# Designing an antibody Fv against CyaY

The target was CyaY, a frataxin-family protein involved in iron-sulfur cluster assembly. The site covered several strands, their connecting loops and part of a helix.

Target sequence: MKDHEYHALTDAFFQYVEDTVDAGYPDIDCERAGGVLTLSFENKTKVIINKQEPLHQIWVATRENGFHFELQGESWIDNRFGHELKTLLSKACTTQAGEPVQFP

Starting Fv: VH: QVQLVQSGAEVKKPGASVKVSCKASGYTFTDYAINWMRQAPGQGLEWMGWINSDSGKTTYADKFQGRVTFTLDTSISTAYMELSRLRSDDTAVYYCARLDVGLDEEGGSKWGQGTLVTVSS VL: DVVMTQSPLSLPVTLGQPASISCRSSQSLVDEFGFSQLHWYLQKPGQSPQLLIYLASKRAWGVPDRFSGSGSGTDFTLKISRVEAEDVGVYYCMQQYSKHPTFGQGTKLEIK

Structure prediction before any mutation:
Amino acid sequence: MKDHEYHALTDAFFQYVEDTVDAGYPDIDCERAGGVLTLSFENKTKVIINKQEPLHQIWVATRENGFHFELQGESWIDNRFGHELKTLLSKACTTQAGEPVQFP
Amino acid sequence: QVQLVQSGAEVKKPGASVKVSCKASGYTFTDYAINWMRQAPGQGLEWMGWINSDSGKTTYADKFQGRVTFTLDTSISTAYMELSRLRSDDTAVYYCARLDVGLDEEGGSKWGQGTLVTVSS
Amino acid sequence: DVVMTQSPLSLPVTLGQPASISCRSSQSLVDEFGFSQLHWYLQKPGQSPQLLIYLASKRAWGVPDRFSGSGSGTDFTLKISRVEAEDVGVYYCMQQYSKHPTFGQGTKLEIK
Repeated sequence: MKDHEYHALTDAFFQYVEDTVDAGYPDIDCERAGGVLTLSFENKTKVIINKQEPLHQIWVATRENGFHFELQGESWIDNRFGHELKTLLSKACTTQAGEPVQFP
Repeated sequence: QVQLVQSGAEVKKPGASVKVSCKASGYTFTDYAINWMRQAPGQGLEWMGWINSDSGKTTYADKFQGRVTFTLDTSISTAYMELSRLRSDDTAVYYCARLDVGLDEEGGSKWGQGTLVTVSS
Repeated sequence: DVVMTQSPLSLPVTLGQPASISCRSSQSLVDEFGFSQLHWYLQKPGQSPQLLIYLASKRAWGVPDRFSGSGSGTDFTLKISRVEAEDVGVYYCMQQYSKHPTFGQGTKLEIK
């Protein structure tokens, strides 16, 4: 995968997360700074999503754990536990928000 | 509730192959990897590798590379482990498992009941 | 591979007394996020392993609070404050820091 293809995919994903949160979840604060997207919850916890361009990965830190997502076919898959990125993000955000949060 | 149900015990001769099944229920199968472990009689646990249940990508422990194959049938939420060129020291209980942690909604790490494979001449 | 070393390998304990199991890794298990990727499992007689402690110190769902984990980096400890009969079995530590998880040799806990 070329760097420009990586950025096209990851920028689209970051925009998707921002749009989903802004449209449906007013109690979650979403801030983007360069290659880092930070979701902040009412209980003072965060989910941090950041680009790792040298590895062509997306890293996610939740309250509970951290994950290294690699592109496998058309899905981003965590290379330690095998989670799919949208599913992992949905579950982590649901836990930290205390209400259902979905990234379909 | 999350369950992993494995196929029954097998007796094999040296040089044969064995294929163990692992049927998942109680969760979305493609959301979590399936890991395979084994435990020889009276011995500890040994990780054999894992398969991504969405992409089918595999990672094998070095010891088993070239002898083990993981496959899936996602239509029935089932993973398979096939071990070839069996030796007597492959006699063990074989486990499938999810090894994820900290995701409370589905209970986290779950292991199948184990499948005894006995290799004897 | 990351080598996991448990001690003791055999642990006879009087009912109601504390127990402590040590696990040491050949390299640090602290990942880039600050999590120690070290977990403890119990395999009761005739059963498959069950998760007790994850990420060094967090109790899995349904695990009694008499179980606790501590440590970071390379040295980890599982403690049982008061051993009960149902605690009998083999305890394993497992690292999930590397691409290839590895287990300790196991510690067999028995009531004497």

All structures and binding outcomes here were computed, not measured. HC and LC mark the binder's heavy and light chains, and residues without a chain label belong to CyaY. Numbering is sequential along each chain.

## 1. LC positions 31, 32 and 96

The replacements were LC aspartate 31 to glycine, LC glutamate 32 to asparagine and LC glutamine 96 to aspartate. The originals had contacted, respectively, Arg80; Trp59 and His68; and Arg80 and Phe81. In summary, the prediction was a large setback. No reliable pose emerged, and the cause could not be assigned to one replacement.

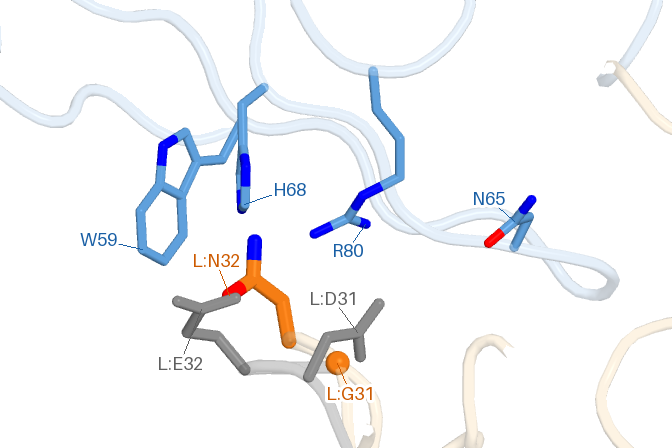
LC aspartate 31 to glycine and LC glutamate 32 to asparagine, overlaid on the parent's pose, with old side chains gray, new ones orange, and target Trp59, His68 and Arg80 blue. Each close-up shows one of several predicted models, with close polar atoms joined by dashes; the text counts only contacts that most of the models share.

## 2. LC positions 31, 58 and 96

This variant combined LC aspartate 31 to tryptophan, LC lysine 58 to phenylalanine and LC glutamine 96 to valine. The first two originals had formed salt bridges with Arg80 and Glu64, respectively, and the third had touched Arg80 and Phe81. The binder was predicted to fall far short of the parent. It could not be placed confidently, perhaps because two charge pairs were gone.

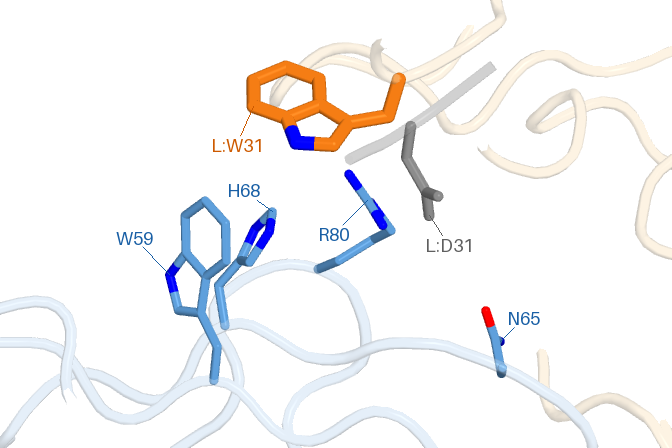
LC aspartate 31 to tryptophan, overlaid on the parent's pose near Trp59, His68 and Arg80.

## 3. LC position 31

LC aspartate 31 to threonine changed only the salt-bridge partner of Arg80. The variant showed greatly reduced predicted binding, again without a dependable pose. Glycine, tryptophan and threonine all lack the negative charge, so its loss might have been enough to explain all three results.

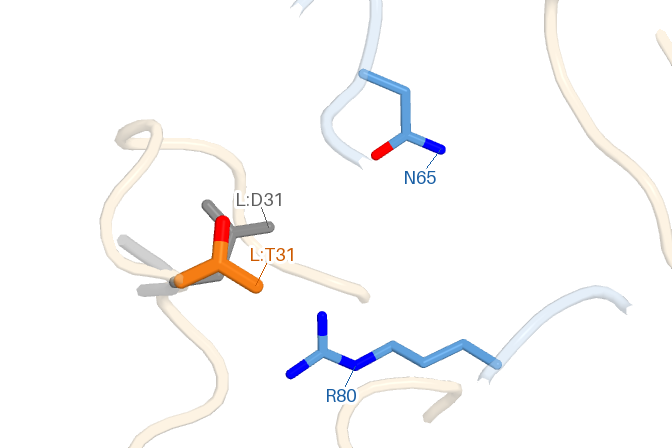
LC aspartate 31 to threonine, near Asn65 and Arg80.

## 4. HC position 54

HC aspartate 54 to lysine reversed the charge of a residue that had hydrogen-bonded to Ser75. The computed verdict was a large improvement, and this became the parent. The lysine lay against Glu84, while HC Val101 gained contact with Phe81. A positive side chain probably suited the neighborhood of Glu84 better than another acid.

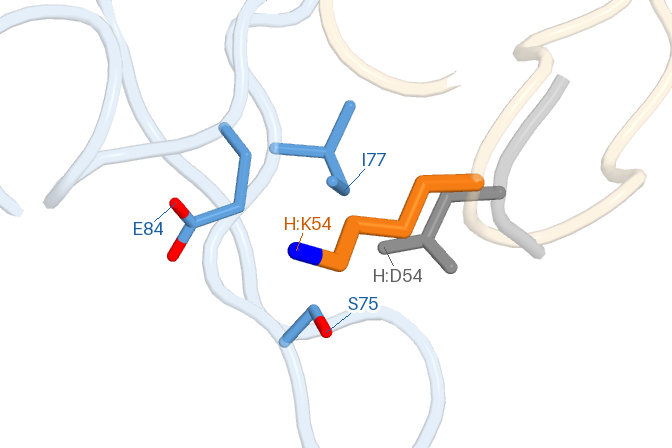
HC aspartate 54 to lysine, near Ser75, Ile77 and Glu84.

## 5. HC position 102

HC glycine 102 to alanine added a methyl group where the loop had only grazed Glu64, Asn65 and Phe67. This binder was predicted to underperform the parent. Alanine made no lasting contact, although HC Asp104 gained a salt bridge with Lys91. The loop may have needed glycine's backbone freedom.

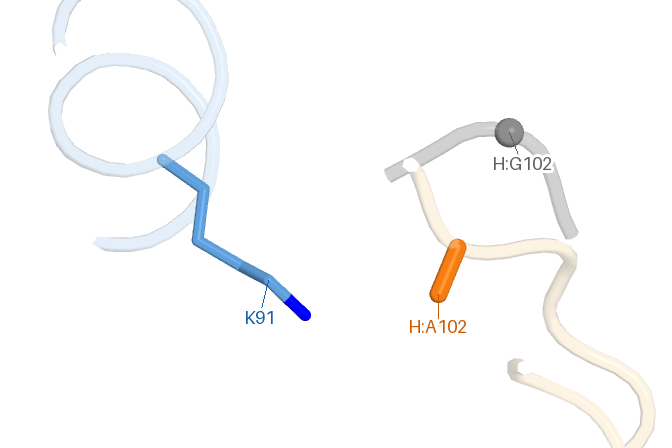
HC glycine 102 to alanine, with Lys91 drawn and the parent overlaid on the new pose.

## 6. HC positions 31, 52 and 102

Next came HC aspartate 31 to asparagine, HC asparagine 52 to tyrosine and HC glycine 102 to arginine. The aspartate had touched Thr87, the asparagine had hydrogen-bonded to the Gly82 backbone, and the glycine had made only glancing contacts. The variant showed sharply reduced predicted binding.

HC Asn31 hydrogen-bonded to Glu84 and Thr87, HC Tyr52 met Gln72, Ile77 and Gly82, and HC Arg102 brushed His83 and Thr95. Losing the glycine, the original Gly82 bond or the bridge from HC Lys57 to Glu70 may have outweighed these gains.

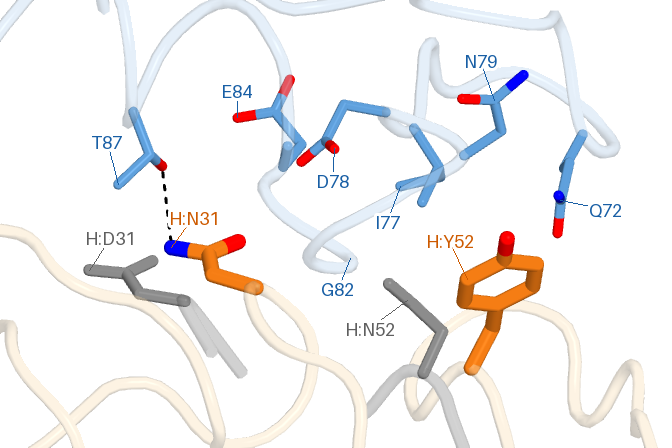
HC aspartate 31 to asparagine and HC asparagine 52 to tyrosine, near Ile77, Gly82, Glu84 and Thr87.

## 7. HC positions 31 and 102, LC position 55

HC aspartate 31 to histidine, HC glycine 102 to tyrosine and LC leucine 55 to lysine altered a Thr87 contact and two neighbors of Asn65. Overall, this was a predicted setback. Histidine still touched Thr87, tyrosine found no steady partner, and lysine paired with Glu64, whose backbone lost its bond to LC Lys58. Removing the glycine was again a plausible cause, though it was not isolated.

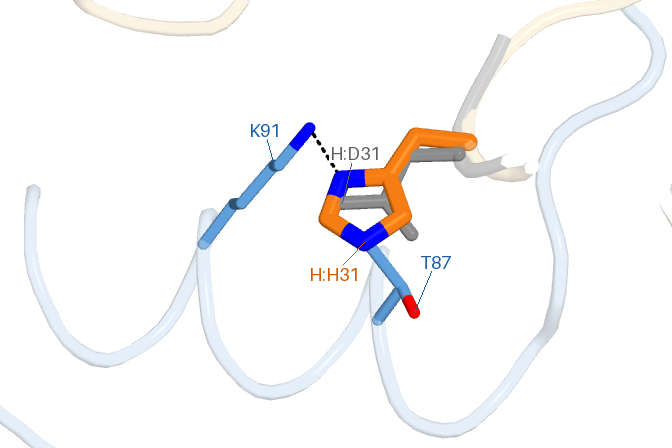
HC aspartate 31 to histidine, near Thr87 and Lys91.

## 8. HC positions 33 and 55, LC position 35

The replacements were HC alanine 33 to lysine, HC serine 55 to tyrosine and LC phenylalanine 35 to arginine. Alanine had skimmed Phe81 and Gly82, serine had hydrogen-bonded to Gln72, and phenylalanine had covered Glu64 through Gly66. Modelled binding fell far below the parent's. Without a trustworthy pose, crowding by the longer side chains remained a guess.

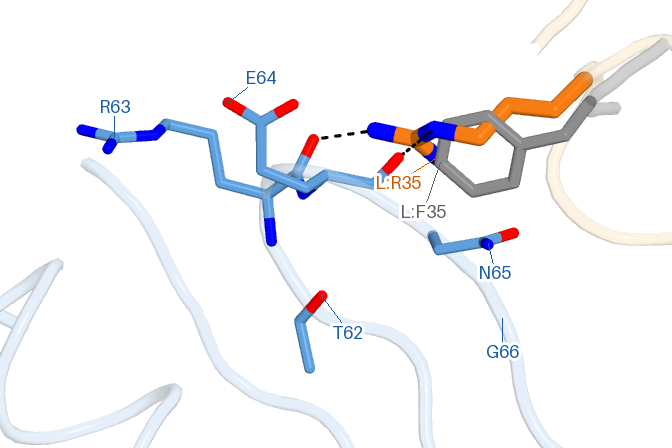
LC phenylalanine 35 to arginine, near Glu64, Asn65 and Gly66.

## 9. LC position 97

LC tyrosine 97 to phenylalanine removed a hydroxyl from a residue whose backbone had hydrogen-bonded to Arg80. The variant showed essentially unchanged predicted binding and was not kept. The backbone bond survived, suggesting that the hydroxyl contributed little.

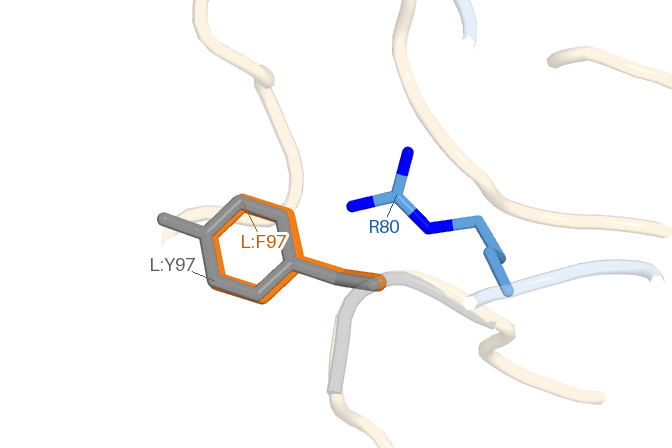
LC tyrosine 97 to phenylalanine, beside Arg80.

## 10. HC positions 57 and 101, LC position 97

HC lysine 57 to threonine and HC valine 101 to isoleucine accompanied LC tyrosine 97 to phenylalanine, beside Arg80. Lysine had bridged to Glu70 and touched Gln72, while valine had contacted Asn65 and Phe81. The net prediction was a neutral change, so the parent stayed.

Threonine rested on Gln72 and Ile77, and the other two positions kept their contacts. A new bridge from HC Lys54 to Glu84 may have helped offset the one lost at Glu70.

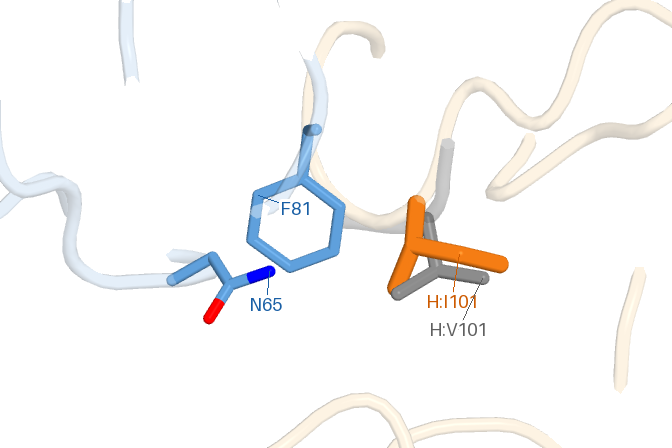
HC valine 101 to isoleucine, near Asn65 and Phe81.

## 11. LC position 97

LC tyrosine 97 to glutamate put an acid at the position bonded to Arg80. This binder was predicted to roughly match the parent and was set aside. Glutamate kept the backbone bond without adding a salt bridge, and HC Val101 lost contact with Phe81. A main-chain interaction probably explained why such different side chains were tolerated.

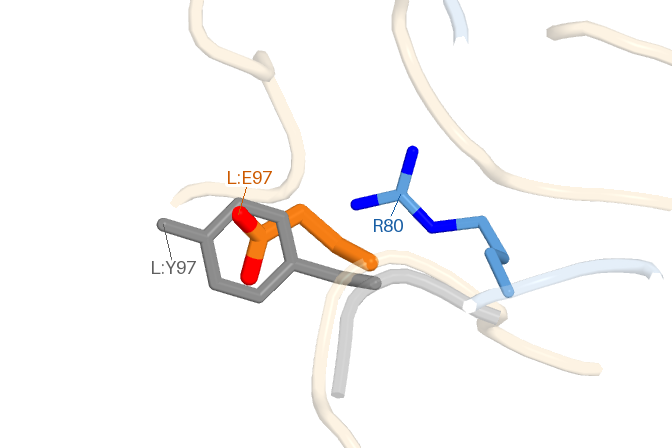
LC tyrosine 97 to glutamate, beside Arg80.

## 12. HC positions 33, 101 and 105

This variant carried HC alanine 33 to valine, HC valine 101 to isoleucine and HC glutamate 105 to proline. The alanine had scarcely reached Phe81 and Gly82, the valine had contacted Asn65 and Phe81, and the glutamate had lacked a steady partner. The variant showed improved predicted binding and became the parent.

HC Val33 packed against Gly82 and His83, HC Ile101 kept only its backbone bond to Asn65, and HC Pro105 reached Thr95. HC Trp50 also gained Ile77 and Phe81, and HC Lys54 bridged to Glu84. Closer packing and a stiffer loop may both have helped, but no replacement could be credited alone.

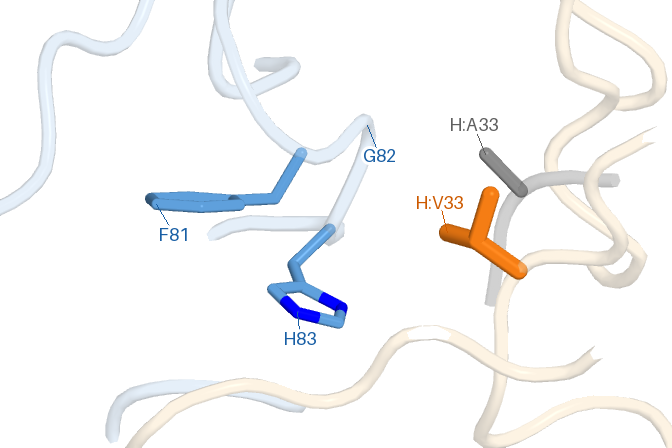
HC alanine 33 to valine, near Phe81, Gly82 and His83.

## 13. HC position 53

HC serine 53 to alanine changed a residue with no persistent target contact. In short, the prediction was neutral, and the parent remained. HC Lys54 gained a hydrogen bond to Thr87, but alanine also stayed clear of CyaY, which likely explained the indifference.

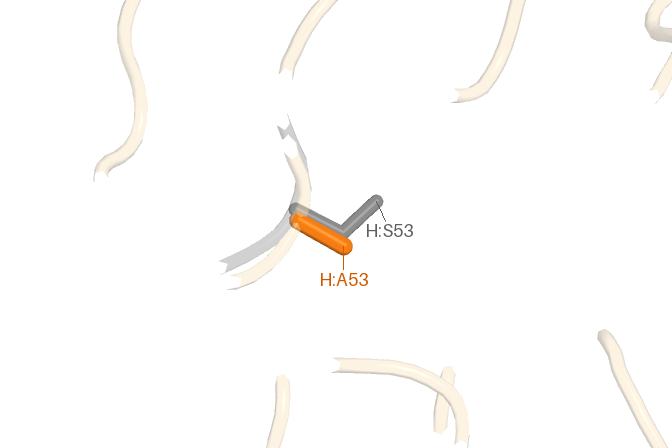
HC serine 53 to alanine, with no target residue close enough to draw.

## 14. LC position 32

LC glutamate 32 to tyrosine replaced a residue that had touched Trp59, hydrogen-bonded to His68 and bridged to Arg80. This binder trailed the parent in computed binding. Tyrosine retained only Trp59, and neighboring LC Phe33 lost Phe67 and His68. The ring apparently could not supply the acid's polar interactions and may have displaced its neighbor.

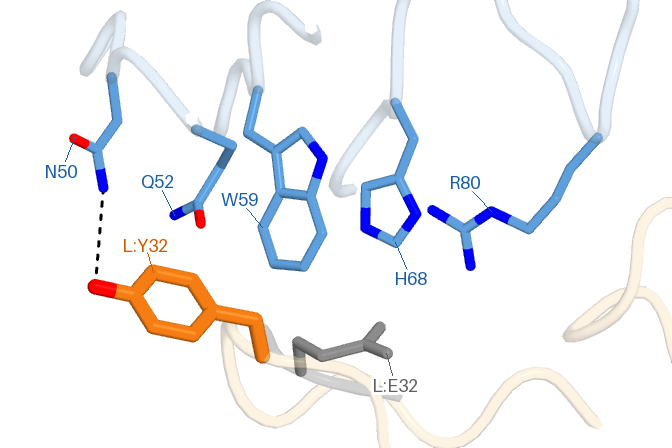
LC glutamate 32 to tyrosine, near Trp59, His68 and Arg80.

## 15. HC positions 55, 57 and 104

The replacements were HC serine 55 to valine, HC lysine 57 to valine and HC aspartate 104 to threonine. Serine had brushed Ser75 and Ile77, lysine had rested on Gln72, and aspartate had grazed Lys91. The variant showed stronger predicted binding and became the parent.

Both valines packed against Ile77, with HC Val55 also meeting Ser75 and HC Val57 meeting Gln72. Threonine only skimmed Glu64 and Thr95. Covering the hydrophobic Ile77 was a plausible benefit, though the replacements were not tested separately.

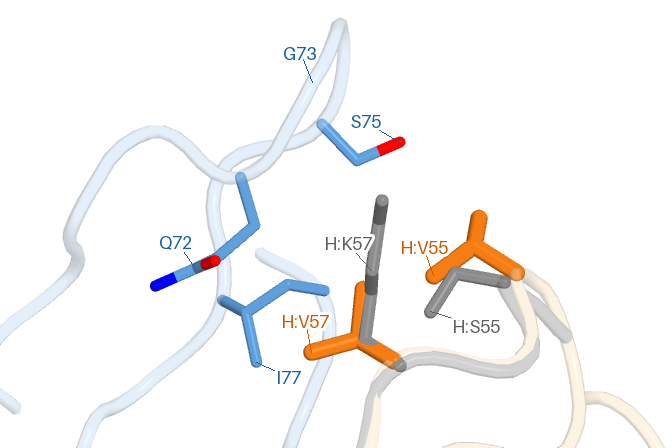
HC serine 55 to valine and HC lysine 57 to valine, near Gln72, Ser75 and Ile77.

## 16. LC positions 33, 35 and 98

LC phenylalanine 33 to leucine came with LC phenylalanine 35 to tyrosine and LC serine 98 to lysine. The first ring had spanned Trp59, Ala61 and Gly66 through His68, the second had covered Glu64 and Asn65, and serine had lightly touched Arg80. Taken together, they were a large predicted setback.

Leucine reached only Asn65, tyrosine touched Glu64 and bonded to the Arg63 backbone, and lysine made no steady contact. Losing the broad aromatic contact seemed the likeliest cause, though it was not isolated.

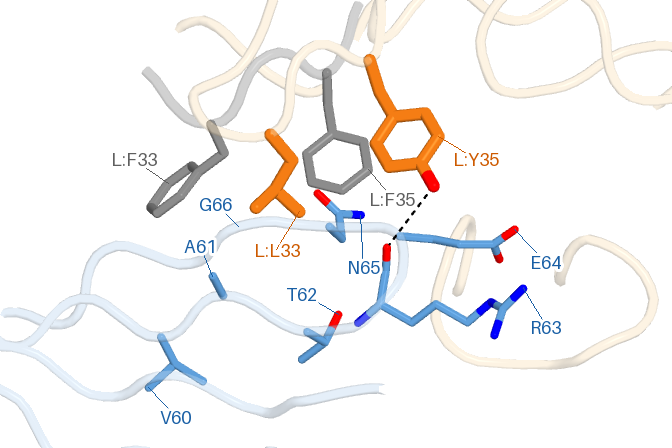
LC phenylalanine 33 to leucine and LC phenylalanine 35 to tyrosine, near Ala61, Arg63, Glu64 and Asn65.

## 17. LC position 58

LC lysine 58 to asparagine changed the salt-bridge partner of Glu64. This binder was expected to bind about as well as the parent and was not adopted. Asparagine made no stable contact, and LC Leu55 lost Asn65. The bridge may have been worth little, as is common when water competes for the charges.

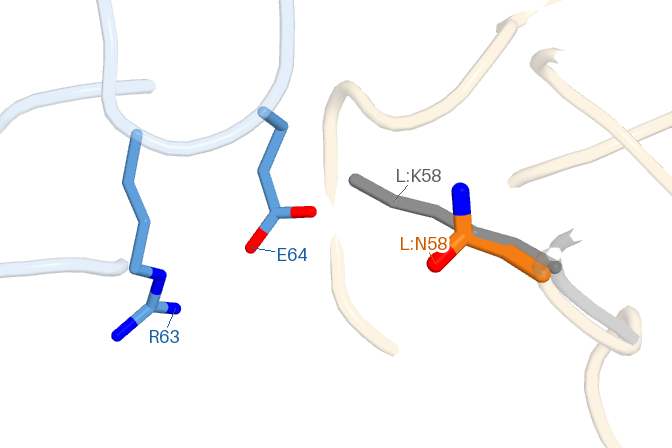
LC lysine 58 to asparagine, near Arg63 and Glu64.

## 18. LC position 99

LC lysine 99 to threonine shortened a residue that had bridged to Glu70 and touched Asn79. The variant showed little change in predicted binding, so the parent stood. Threonine kept only Asn79, suggesting that this bridge was also dispensable.

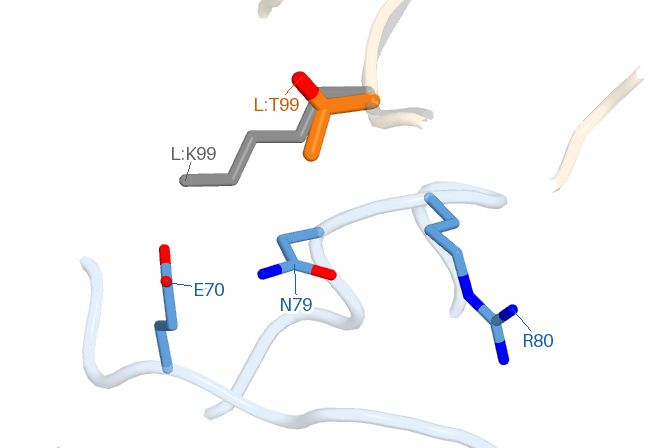
LC lysine 99 to threonine, near Glu70, Asn79 and Arg80.

## What the predictions favored

The best design was variant 15, which inherited the replacements of variants 4 and 12 and was predicted to bind far better than the start, with a confidently modelled interface.

Final Fv: VH: QVQLVQSGAEVKKPGASVKVSCKASGYTFTDYVINWMRQAPGQGLEWMGWINSKVGVTTYADKFQGRVTFTLDTSISTAYMELSRLRSDDTAVYYCARLDIGLTPEGGSKWGQGTLVTVSS VL: DVVMTQSPLSLPVTLGQPASISCRSSQSLVDEFGFSQLHWYLQKPGQSPQLLIYLASKRAWGVPDRFSGSGSGTDFTLKISRVEAEDVGVYYCMQQYSKHPTFGQGTKLEIK

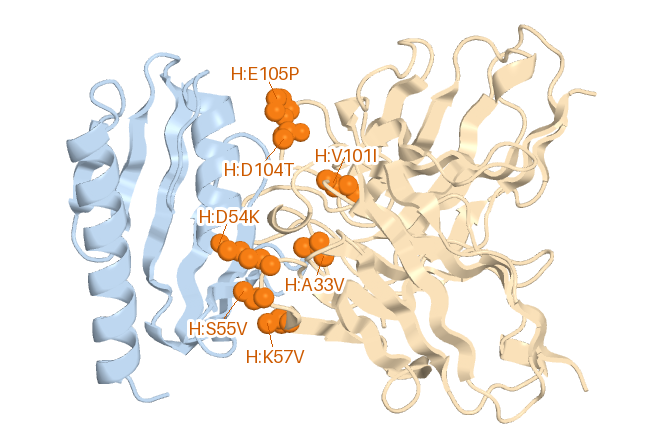
The final complex, with CyaY pale blue, the binder pale orange and side chains that differ from the start as orange spheres.

On the light chain, the predictions favored keeping the acids LC Asp31 against Arg80 and LC Glu32 against His68. Aromatic LC Phe33 and LC Phe35 also seemed worth keeping, although that evidence came from combined replacements. The LC Tyr97 side chain and the bridges from LC Lys58 and LC Lys99 each mattered little.

On the heavy chain, they favored positive HC Lys54 near Glu84 and, less certainly, compact nonpolar residues: HC Val33 at Gly82 and His83, HC Val55 and HC Val57 over Ile77, and HC Pro105 at Thr95. They argued against removing those light-chain acids, adding a side chain at HC Gly102, or introducing several bulky residues together at the interface.